# Minibinder variants against the Clostridium pasteurianum dehydratase medium subunit

The target is the dehydratase medium subunit from *Clostridium pasteurianum* (the sequence may be one domain of it), and the binder is an 83-residue minibinder.

Target sequence: MKEKFNINKPTINVYFNPNIKDKNILNNILLGMEEESIPYKIEENSEKDSVKLGYIAAKNSKLEVGIGIGTDNIIVIHYSKLTLNNPLFKVKITDTKKNIRFIGANAARLVKKNPFKNMDFMY

Starting binder sequence: HKFFKLLKRFAKGDPNVAFVDLLDALIEDADEAYGESPEKAIEFLEEAIRSLESVIKNTKDDDIRNDAEILLIAAKKQLADLQ

The predicted pose of the binder on its target:
Amino acid sequence: MKEKFNINKPTINVYFNPNIKDKNILNNILLGMEEESIPYKIEENSEKDSVKLGYIAAKNSKLEVGIGIGTDNIIVIHYSKLTLNNPLFKVKITDTKKNIRFIGANAARLVKKNPFKNMDFMY
Amino acid sequence: HKFFKLLKRFAKGDPNVAFVDLLDALIEDADEAYGESPEKAIEFLEEAIRSLESVIKNTKDDDIRNDAEILLIAAKKQLADLQ
């Protein structure tokens, strides 16, 4: 029986804790993905650990990429084939707007198989 | 190992080899080696690290270097988990 919706649009998933101090970082991350034309889904989640958020986001993503923003002052890009404690990228939320935007772009470029934008450092 | 074949093509600038192809191969080959023994996985990852360091040293392409540096970090993390 096929009455339920079990088909979701393939998206990069962005999971964030609602208690993050600066929600403007979300807009910068999303802008980076929009510039690369990769669809995303953004959702609140009560988990506080960015690595766990990114991991769950990636596991639930048909594109296999997740972004986690908890209350631990980091942004995580995770990939579904990596283990929980080995996320692909970590960046401090206090990084420049440019670098935070590049996090969103690089999540999309992972999906598109394009070269990453250079960042000054990885966490 | 599939990783080394893909890395050779990637280092030459083959447009059909992307970062994620190398990352997937790194993970798969390490897992296959671990299935034989943890020591085989360590040997594979140590060779992968040396190969990535060579690409980083020798490439003139900043995009190739950047991707190889990210892969190097991933390989080192996997190796640390085994030790």
């Amino acid at each position: 029986m096929k009455e339920k919706f079990n088909i979701n649009k393939p998206t990069i998933n962005v999971y964030f804790n609602p208690n993050i101090k600066d929600k403007n970082i979300l807009n910068n991350i999303l802008l980076g993905m929009e510039e690369e034309s990769i669809p995303y889904k953004i959702e609140e989640n009560s988990e506080k650990d960015s690595v766990k958020l990114g991991y769950i986001a990636a596991k639930n993503s048909k594109l296999e990429v997740g972004i986690g923003i908890g209350t631990d002052n980091i942004i995580v890009i995770h990939y579904s084939k990596l283990t929980l404690n080995n996320p692909l990228f970590k960046v401090k939320i206090t990084d420049t707007k440019k670098n935070i935007r590049f996090i969103g772009a690089n999540a999309a470029r992972l999906v598109k198989k394009n070269p990453f934008k250079n960042m000054d450092f990885m966490y | 190992h599939k990783f080394f074949k893909l890395l050779k093509r990637f280092a030459k600038g083959d447009p059909n080899v992307a970062f994620v192809d190398l990352l997937d191969a790194l993970i798969e080959d390490a897992d296959e080696a671990y299935g034989e023994s943890p020591e085989k996985a360590i040997e594979f990852l140590e060779e992968a690290i040396r190969s990535l360091e060579s690409v980083i040293k020798n490439t003139k392409d900043d995009d190739i270097r950047n991707d190889a540096e990210i892969l190097l970090i991933a390989a080192k993390k996997q190796l640390a988990d085994l030790q």

Every structure and binding outcome on this page was computed from predicted interfaces; none has been measured.

## A18D, D24W and D63V

This variant carried three swaps in the starting binder. A18, in the loop before helix 2, packed on target K113. D24, on helix 2, formed a salt bridge with target K81 and an H-bond to target Y79. D63, on helix 4, sat against target P115. A18D added an acid, D24W put a large aromatic in place of one, and D63V made a charged position nonpolar.

With all three in place, binding was predicted to come out far weaker than for the starting design, which stayed the best design so far. The model could not place this variant reliably, so its new contacts can't be read. Tryptophan has no charge to offer K81, which may have contributed, but the three swaps were not separated.

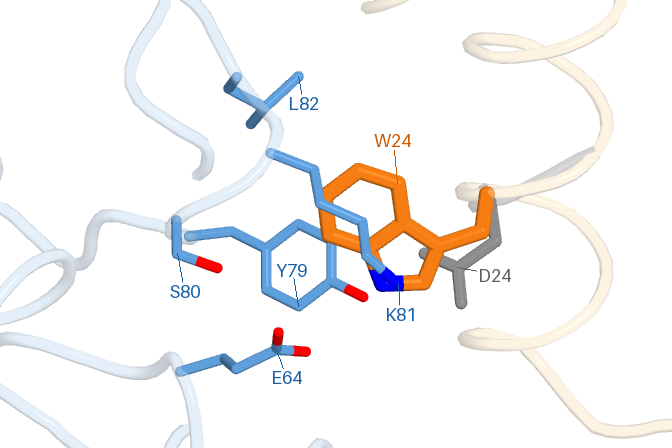
Close-up of D24W laid onto the earlier design's pose, with the old side chain in gray, the new one in orange and target residues E64, Y79, S80, K81 and L82 in blue. Dashes in these pictures mark polar contacts in a single prediction; some don't hold up in repeat predictions, and the text doesn't count them.

## L23K, I70R and K77Q

Again three positions changed at once. L23, on helix 2, packed on target Y79. I70, on helix 4, lay against target F89 and F116, and K77, further along the same helix, touched target N86. L23K and I70R replaced greasy side chains with positively charged ones, while K77Q removed a charge.

The predicted verdict for binding was a large impairment, and none of the swaps was kept. No trustworthy placement came out of the model. A likely factor is that charged side chains are poorly suited to the aromatic surroundings of L23 and I70, though the variant can't say which swap mattered most.

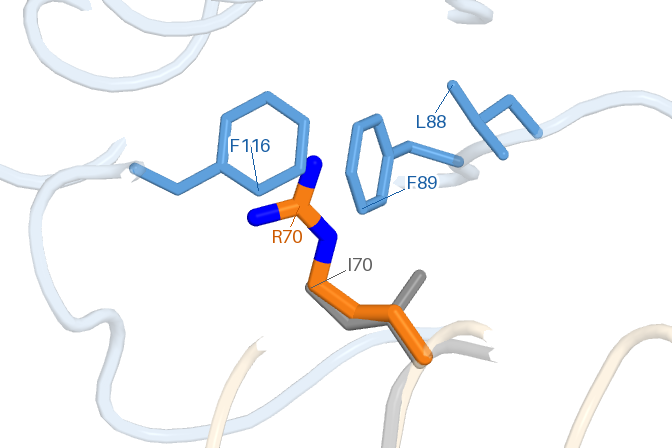
Close-up of I70R laid onto the earlier design's pose, with target residues L88, F89 and F116.

## D24N and I70V

D24N kept the approximate size of the side chain that bridged to target K81 and H-bonded to target Y79, but took away its charge. I70V trimmed the nonpolar side chain resting on target F89 and F116.

So, this variant versus the best design so far: it was predicted to bind much more weakly, and the starting design still led. The predicted complex was too uncertain to show what replaced the old contacts. Asparagine can still H-bond but cannot form a salt bridge with K81, a plausible part of the loss. The shorter valine may also have mattered.

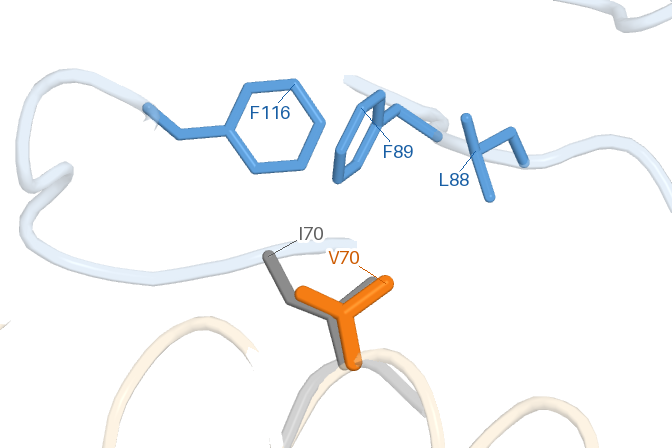
Close-up of I70V laid onto the earlier design's pose, with target residues L88, F89 and F116.

## D24R and D63E

Here D24, the partner of target K81 and Y79, became a positively charged arginine. D63, packed on target P115, became glutamate, which keeps the negative charge on a longer side chain.

For this variant, binding to the target probably deteriorated badly, according to the prediction, and neither swap was carried forward. The interface could not be modelled with confidence. Arginine would face K81 with a like charge, which probably hurt; the share due to D63E is unknown.

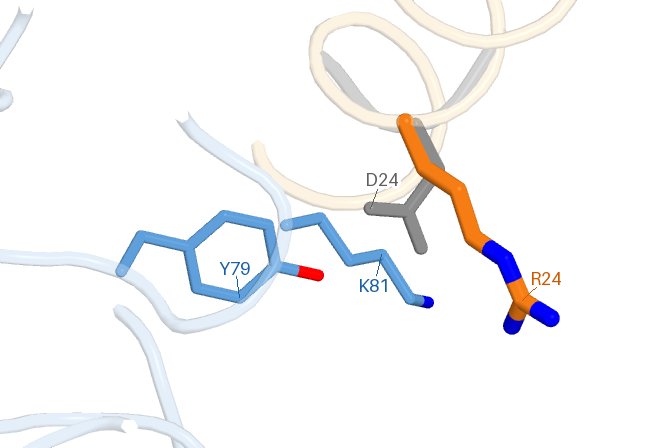
Close-up of D24R laid onto the earlier design's pose, with target residues Y79 and K81.

## A18S and Q78F

A18, in the loop before helix 2, packed on target K113, and serine is only slightly larger and more polar. Q78, on helix 4, had no steady contact with the target; Q78F gave that position a large aromatic side chain.

With both swaps, the binder appeared in the model to bind the target more tightly, so S18 and F78 were carried forward. S18 still packed on target K113, while F78 now reached target L82 and N86. The added nonpolar contact with L82 probably helped, although A18S was never tested apart from it.

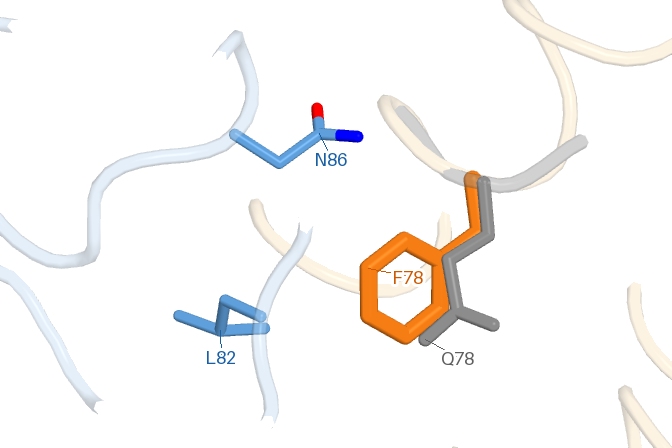
Close-up of Q78F, with target residues L82 and N86.

## F19Y and D21L

F19, near the start of helix 2, packed on target L88, L110 and F116. F19Y added a hydroxyl to that ring. Two positions on, D21 held a salt bridge with target K113, and D21L exchanged the acid for a nonpolar side chain.

Applied to this binder, the pair was predicted to be strongly detrimental to binding, so F19 and D21 stayed. No dependable pose was available to show new contacts. Leucine cannot pair with K113's charge, and tyrosine brings a polar group to a largely nonpolar pocket; either could have contributed.

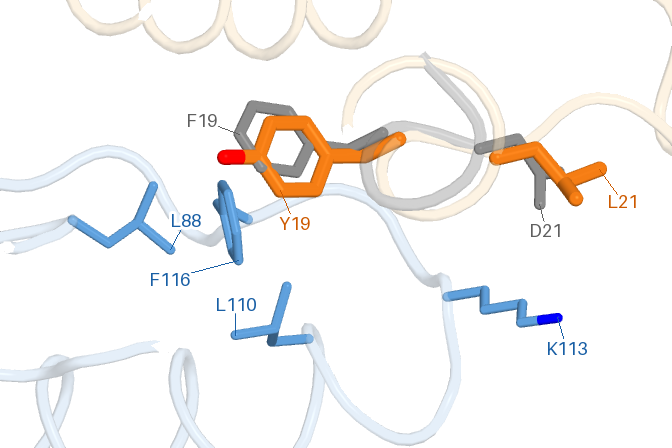
Close-up of F19Y and D21L, with target residues L88, L110, K113 and F116.

## L23W, D67W and F78L

L23 packed on target Y79, D67 on helix 4 H-bonded to the backbone of target F116, and F78 rested on target L82 and N86. Two positions received bulky tryptophans, while F78L kept a nonpolar side chain but lost the aromatic ring.

With these three swaps, binding was predicted to come out far weaker than for the best design so far, which was left unchanged. The model did not settle on a credible complex. Tryptophan lacks the acid group that D67 used at F116, one possible cause among three.

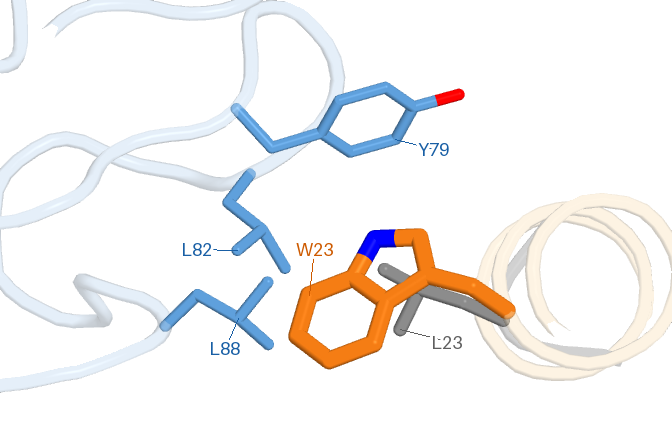
Close-up of L23W laid onto the earlier design's pose, with target residues Y79, L82 and L88.

## D81Q

D81, near the end of helix 4, H-bonded to target N86. This single swap replaced its charged side chain with a longer, neutral one that can also H-bond.

The predicted verdict was an impairment, plain but not drastic, and D81 was retained. Q81 kept the H-bond to N86, and the binder's I73 even gained contact with target Y123. The contacts therefore don't explain the drop.

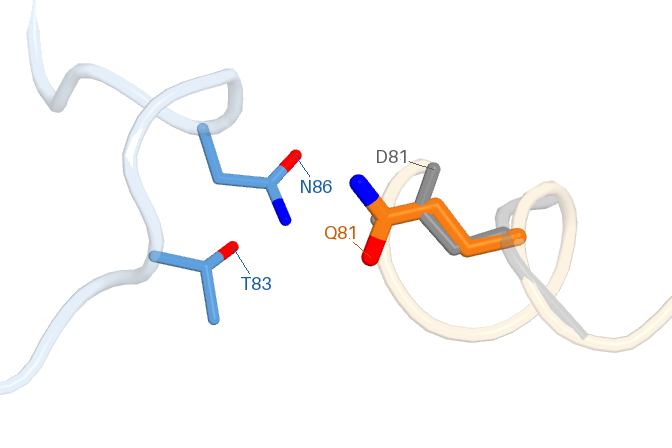
Close-up of D81Q, with target residues T83 and N86.

## D24S

This variant tested D24 alone. The aspartate bridged to target K81 and H-bonded to target Y79, packing on both; serine is small, polar and uncharged.

So, D24S versus the best design so far: the variant was predicted to bind much more weakly, and D24 stayed. Its contacts could not be read from an uncertain model. With no other swap involved, the loss belongs to this position, and the missing negative charge opposite K81 is the likeliest reason.

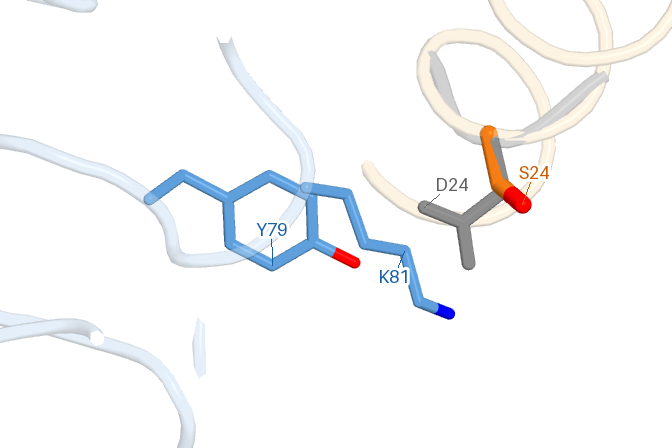
Close-up of D24S laid onto the earlier design's pose, with target residues Y79 and K81.

## F19H, I27V and D67E

F19H put a more polar ring where phenylalanine packed on target L88, L110 and F116. I27V shortened a helix 2 side chain that lay on target K81 and L82. D67E kept the charge but lengthened the side chain that H-bonded to the backbone of target F116.

Binding probably deteriorated sharply with this combination, by the model's estimate, and all three swaps were dropped. The prediction offered no firm view of the new interface. Histidine's polarity suits F19's nonpolar surroundings poorly, but the effects of the three swaps can't be divided.

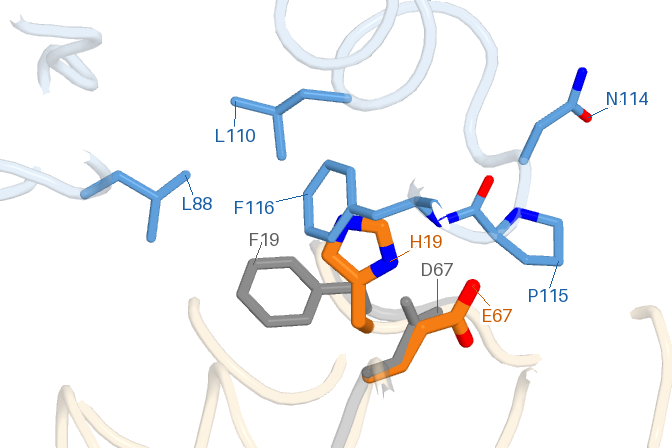
Close-up of F19H and D67E laid onto the earlier design's pose, with target residues L88, L110, N114, P115 and F116.

## H1M, A33I and D61N

None of these binder positions had a steady contact with the target. H1 was at the start of the chain, A33 on helix 2 and D61 in a loop. The swaps introduced methionine, a larger nonpolar isoleucine and an uncharged asparagine.

The binder carrying them appeared, in the prediction, to bind the target more tightly, and M1, I33 and N61 joined the best design so far. All three still lacked steady target contacts. The interface doesn't explain the gain, nor can it be assigned to one swap.

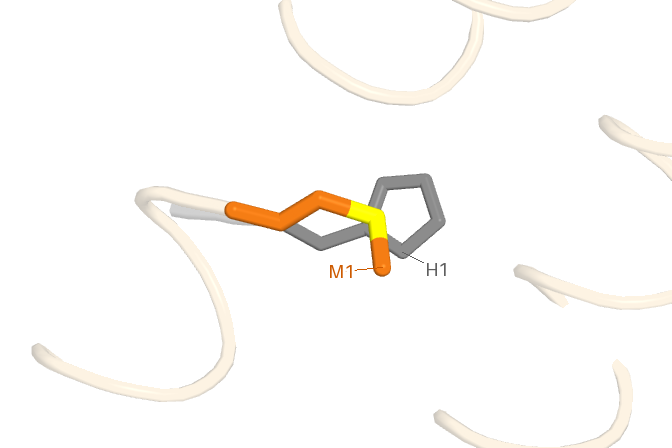
Close-up of H1M; no target residue is close enough to be drawn.

## S18Y, L23Q and K77L

S18 packed on target K113, L23 on target Y79 and L82, and K77 on target N86. S18Y added a bulky aromatic, L23Q made a nonpolar contact position polar, and K77L did the reverse to a charged one.

Together they were predicted to be strongly detrimental to binding the target, so S18, L23 and K77 remained. Nothing reliable could be said about the replacement contacts. Glutamine's polarity is a poor match for the contact with Y79 and L82, which may account for part of the fall.

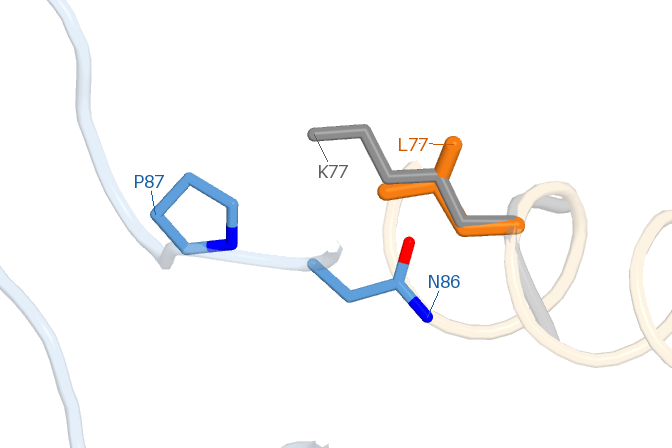
Close-up of K77L laid onto the earlier design's pose, with target residues N86 and P87.

## F19L and N66H

F19L kept a nonpolar side chain at the position touching target L88, L110 and F116, but removed the ring. N66, on helix 4, H-bonded to the backbone of target F116 and packed on target N118; N66H gave it a ring.

Binding was predicted to come out far weaker than for the best design so far, and neither swap was kept. This time the contacts could be followed. L19 held only F116, and H66 packed on F116 and N118 without the H-bond. The binder's V20 lost target Y79, while its I70 gained target L88. Leucine's smaller reach and the lost H-bond both fit the result.

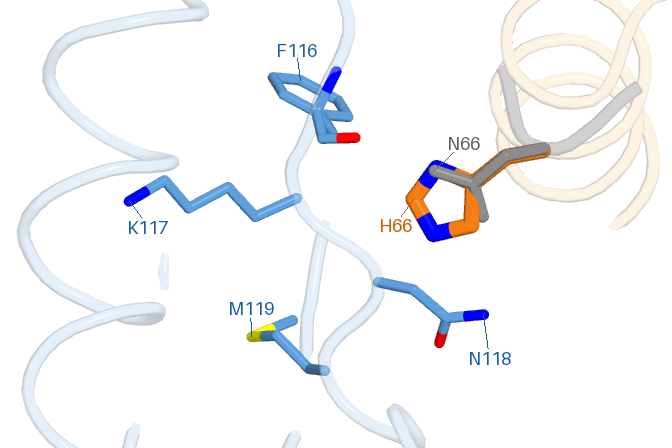
Close-up of N66H, with target residues F116, K117, N118 and M119.

## D24N and D67K

D24N again neutralized the partner of target K81 and Y79. D67K reversed the charge of the side chain that H-bonded to the backbone of target F116.

The predicted verdict for binding was a severe impairment, leaving both aspartates in place. The binder settled in a different pose, where N24 made only marginal contact with target M119. K67 packed on target L82 and H-bonded to the backbone of target P87. Losing two negative charges probably disfavored the original arrangement, but the swaps can't be judged separately.

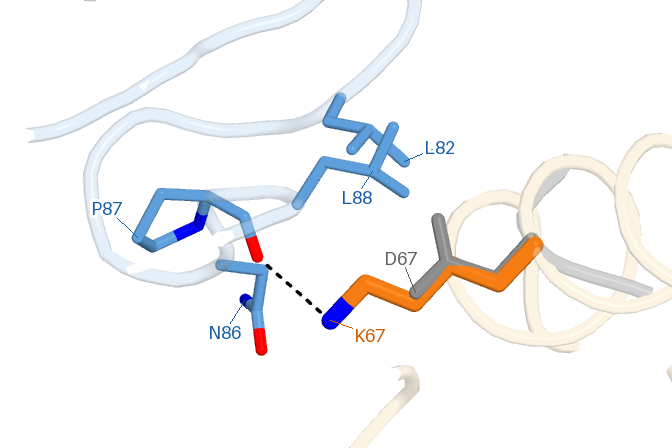
Close-up of D67K, with the old binder laid onto the new pose and target residues L82, N86, P87 and L88.

## F19L and F78L

Both swaps replaced phenylalanine with the smaller, non-aromatic leucine. F19 packed on target L88, L110 and F116, and F78 on target L82.

So, this variant versus the best design so far: it was predicted to bind much more weakly, and both phenylalanines stayed. The modelled complex was not certain enough to give new contacts. Reduced nonpolar contact is a reasonable explanation, with the balance between the two positions unknown.

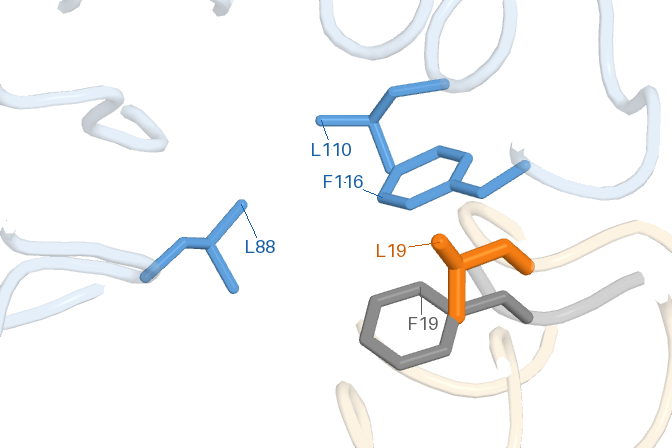
Close-up of F19L, with target residues L88, L110 and F116.

## D24R

This swap placed arginine at D24 without any companion. The aspartate still made its salt bridge with target K81 and H-bond to target Y79.

For D24R, binding probably deteriorated greatly, according to the model, and the aspartate was kept. No secure pose emerged. Here the loss can be tied to the one position, and repulsion between arginine and K81 is the likely reason.

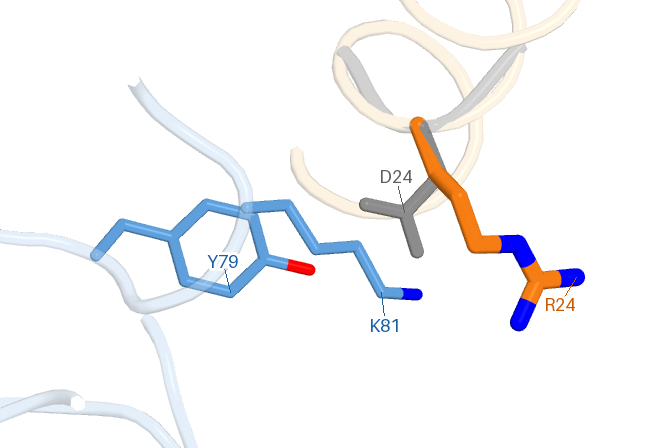
Close-up of D24R laid onto the earlier design's pose, with target residues Y79 and K81.

## A74H

A74, on helix 4, had no steady contact with the target. Histidine is larger and can both pack and H-bond.

With this single swap, the binder appeared in the prediction to bind the target more tightly, and H74 was carried forward. It packed on target L88 and H-bonded to that residue's backbone. The binder's I73 also gained target Y123, while K77 lost target N86. The new contacts at L88 probably outweighed that loss.

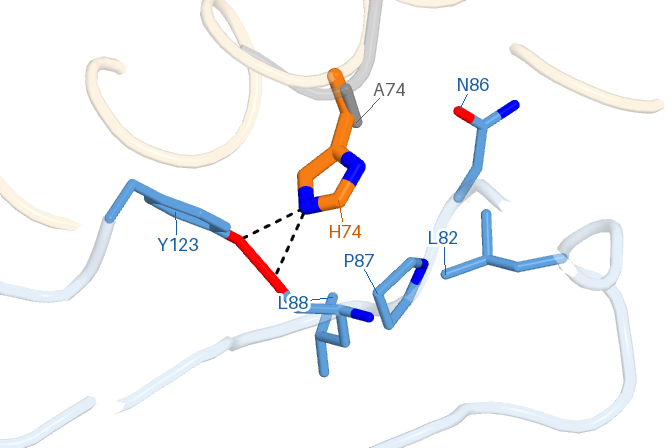
Close-up of A74H, with target residues L82, N86, P87, L88 and Y123.

## The resulting design

The A74H variant was the best overall, and was predicted to bind far better than the starting design. It combined A18S, Q78F, H1M, A33I, D61N and A74H.

Final binder sequence: MKFFKLLKRFAKGDPNVSFVDLLDALIEDADEIYGESPEKAIEFLEEAIRSLESVIKNTKNDDIRNDAEILLIHAKKFLADLQ

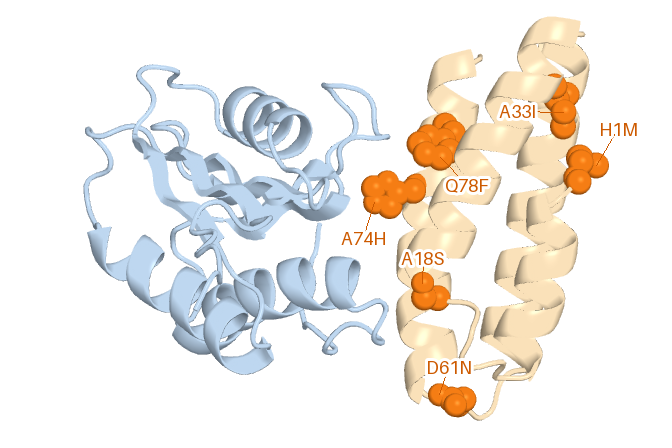
The whole final complex, with the target in pale blue, the binder in pale orange and the side chains that differ from the start as orange spheres.

## What this target wants from a binder

The predictions favor an acid opposite each of two target lysines. D24 is the clearest case: serine and arginine each caused a large predicted loss on their own, and every combination that removed this aspartate also fared badly. D21 plays the matching role at target K113, though its only swap came with F19Y.

Between these charges, the target offers a nonpolar surface. F19 covers L88, L110 and F116, and tyrosine, histidine and leucine all accompanied large predicted losses there, always beside another swap. L23 and I70 also seem to need nonpolar side chains of suitable size, with the same caution. F78 adds contact at L82; it arrived with A18S, and both variants that cut it to leucine changed other positions too.

Polar contacts along helix 4 deserve care. D67 and N66 H-bond to the backbone of F116, and swaps at either accompanied large losses. D81 is favored over glutamine, even though both H-bond to N86. At position 74, histidine is favored over alanine for its added contacts at L88.

The things to avoid, then, are positive charge facing K81, loss of the acids near the lysines, and polar or undersized side chains in the nonpolar patch. The predicted gain from H1M, A33I and D61N is a reminder that swaps away from the interface can matter for reasons its contacts don't reveal.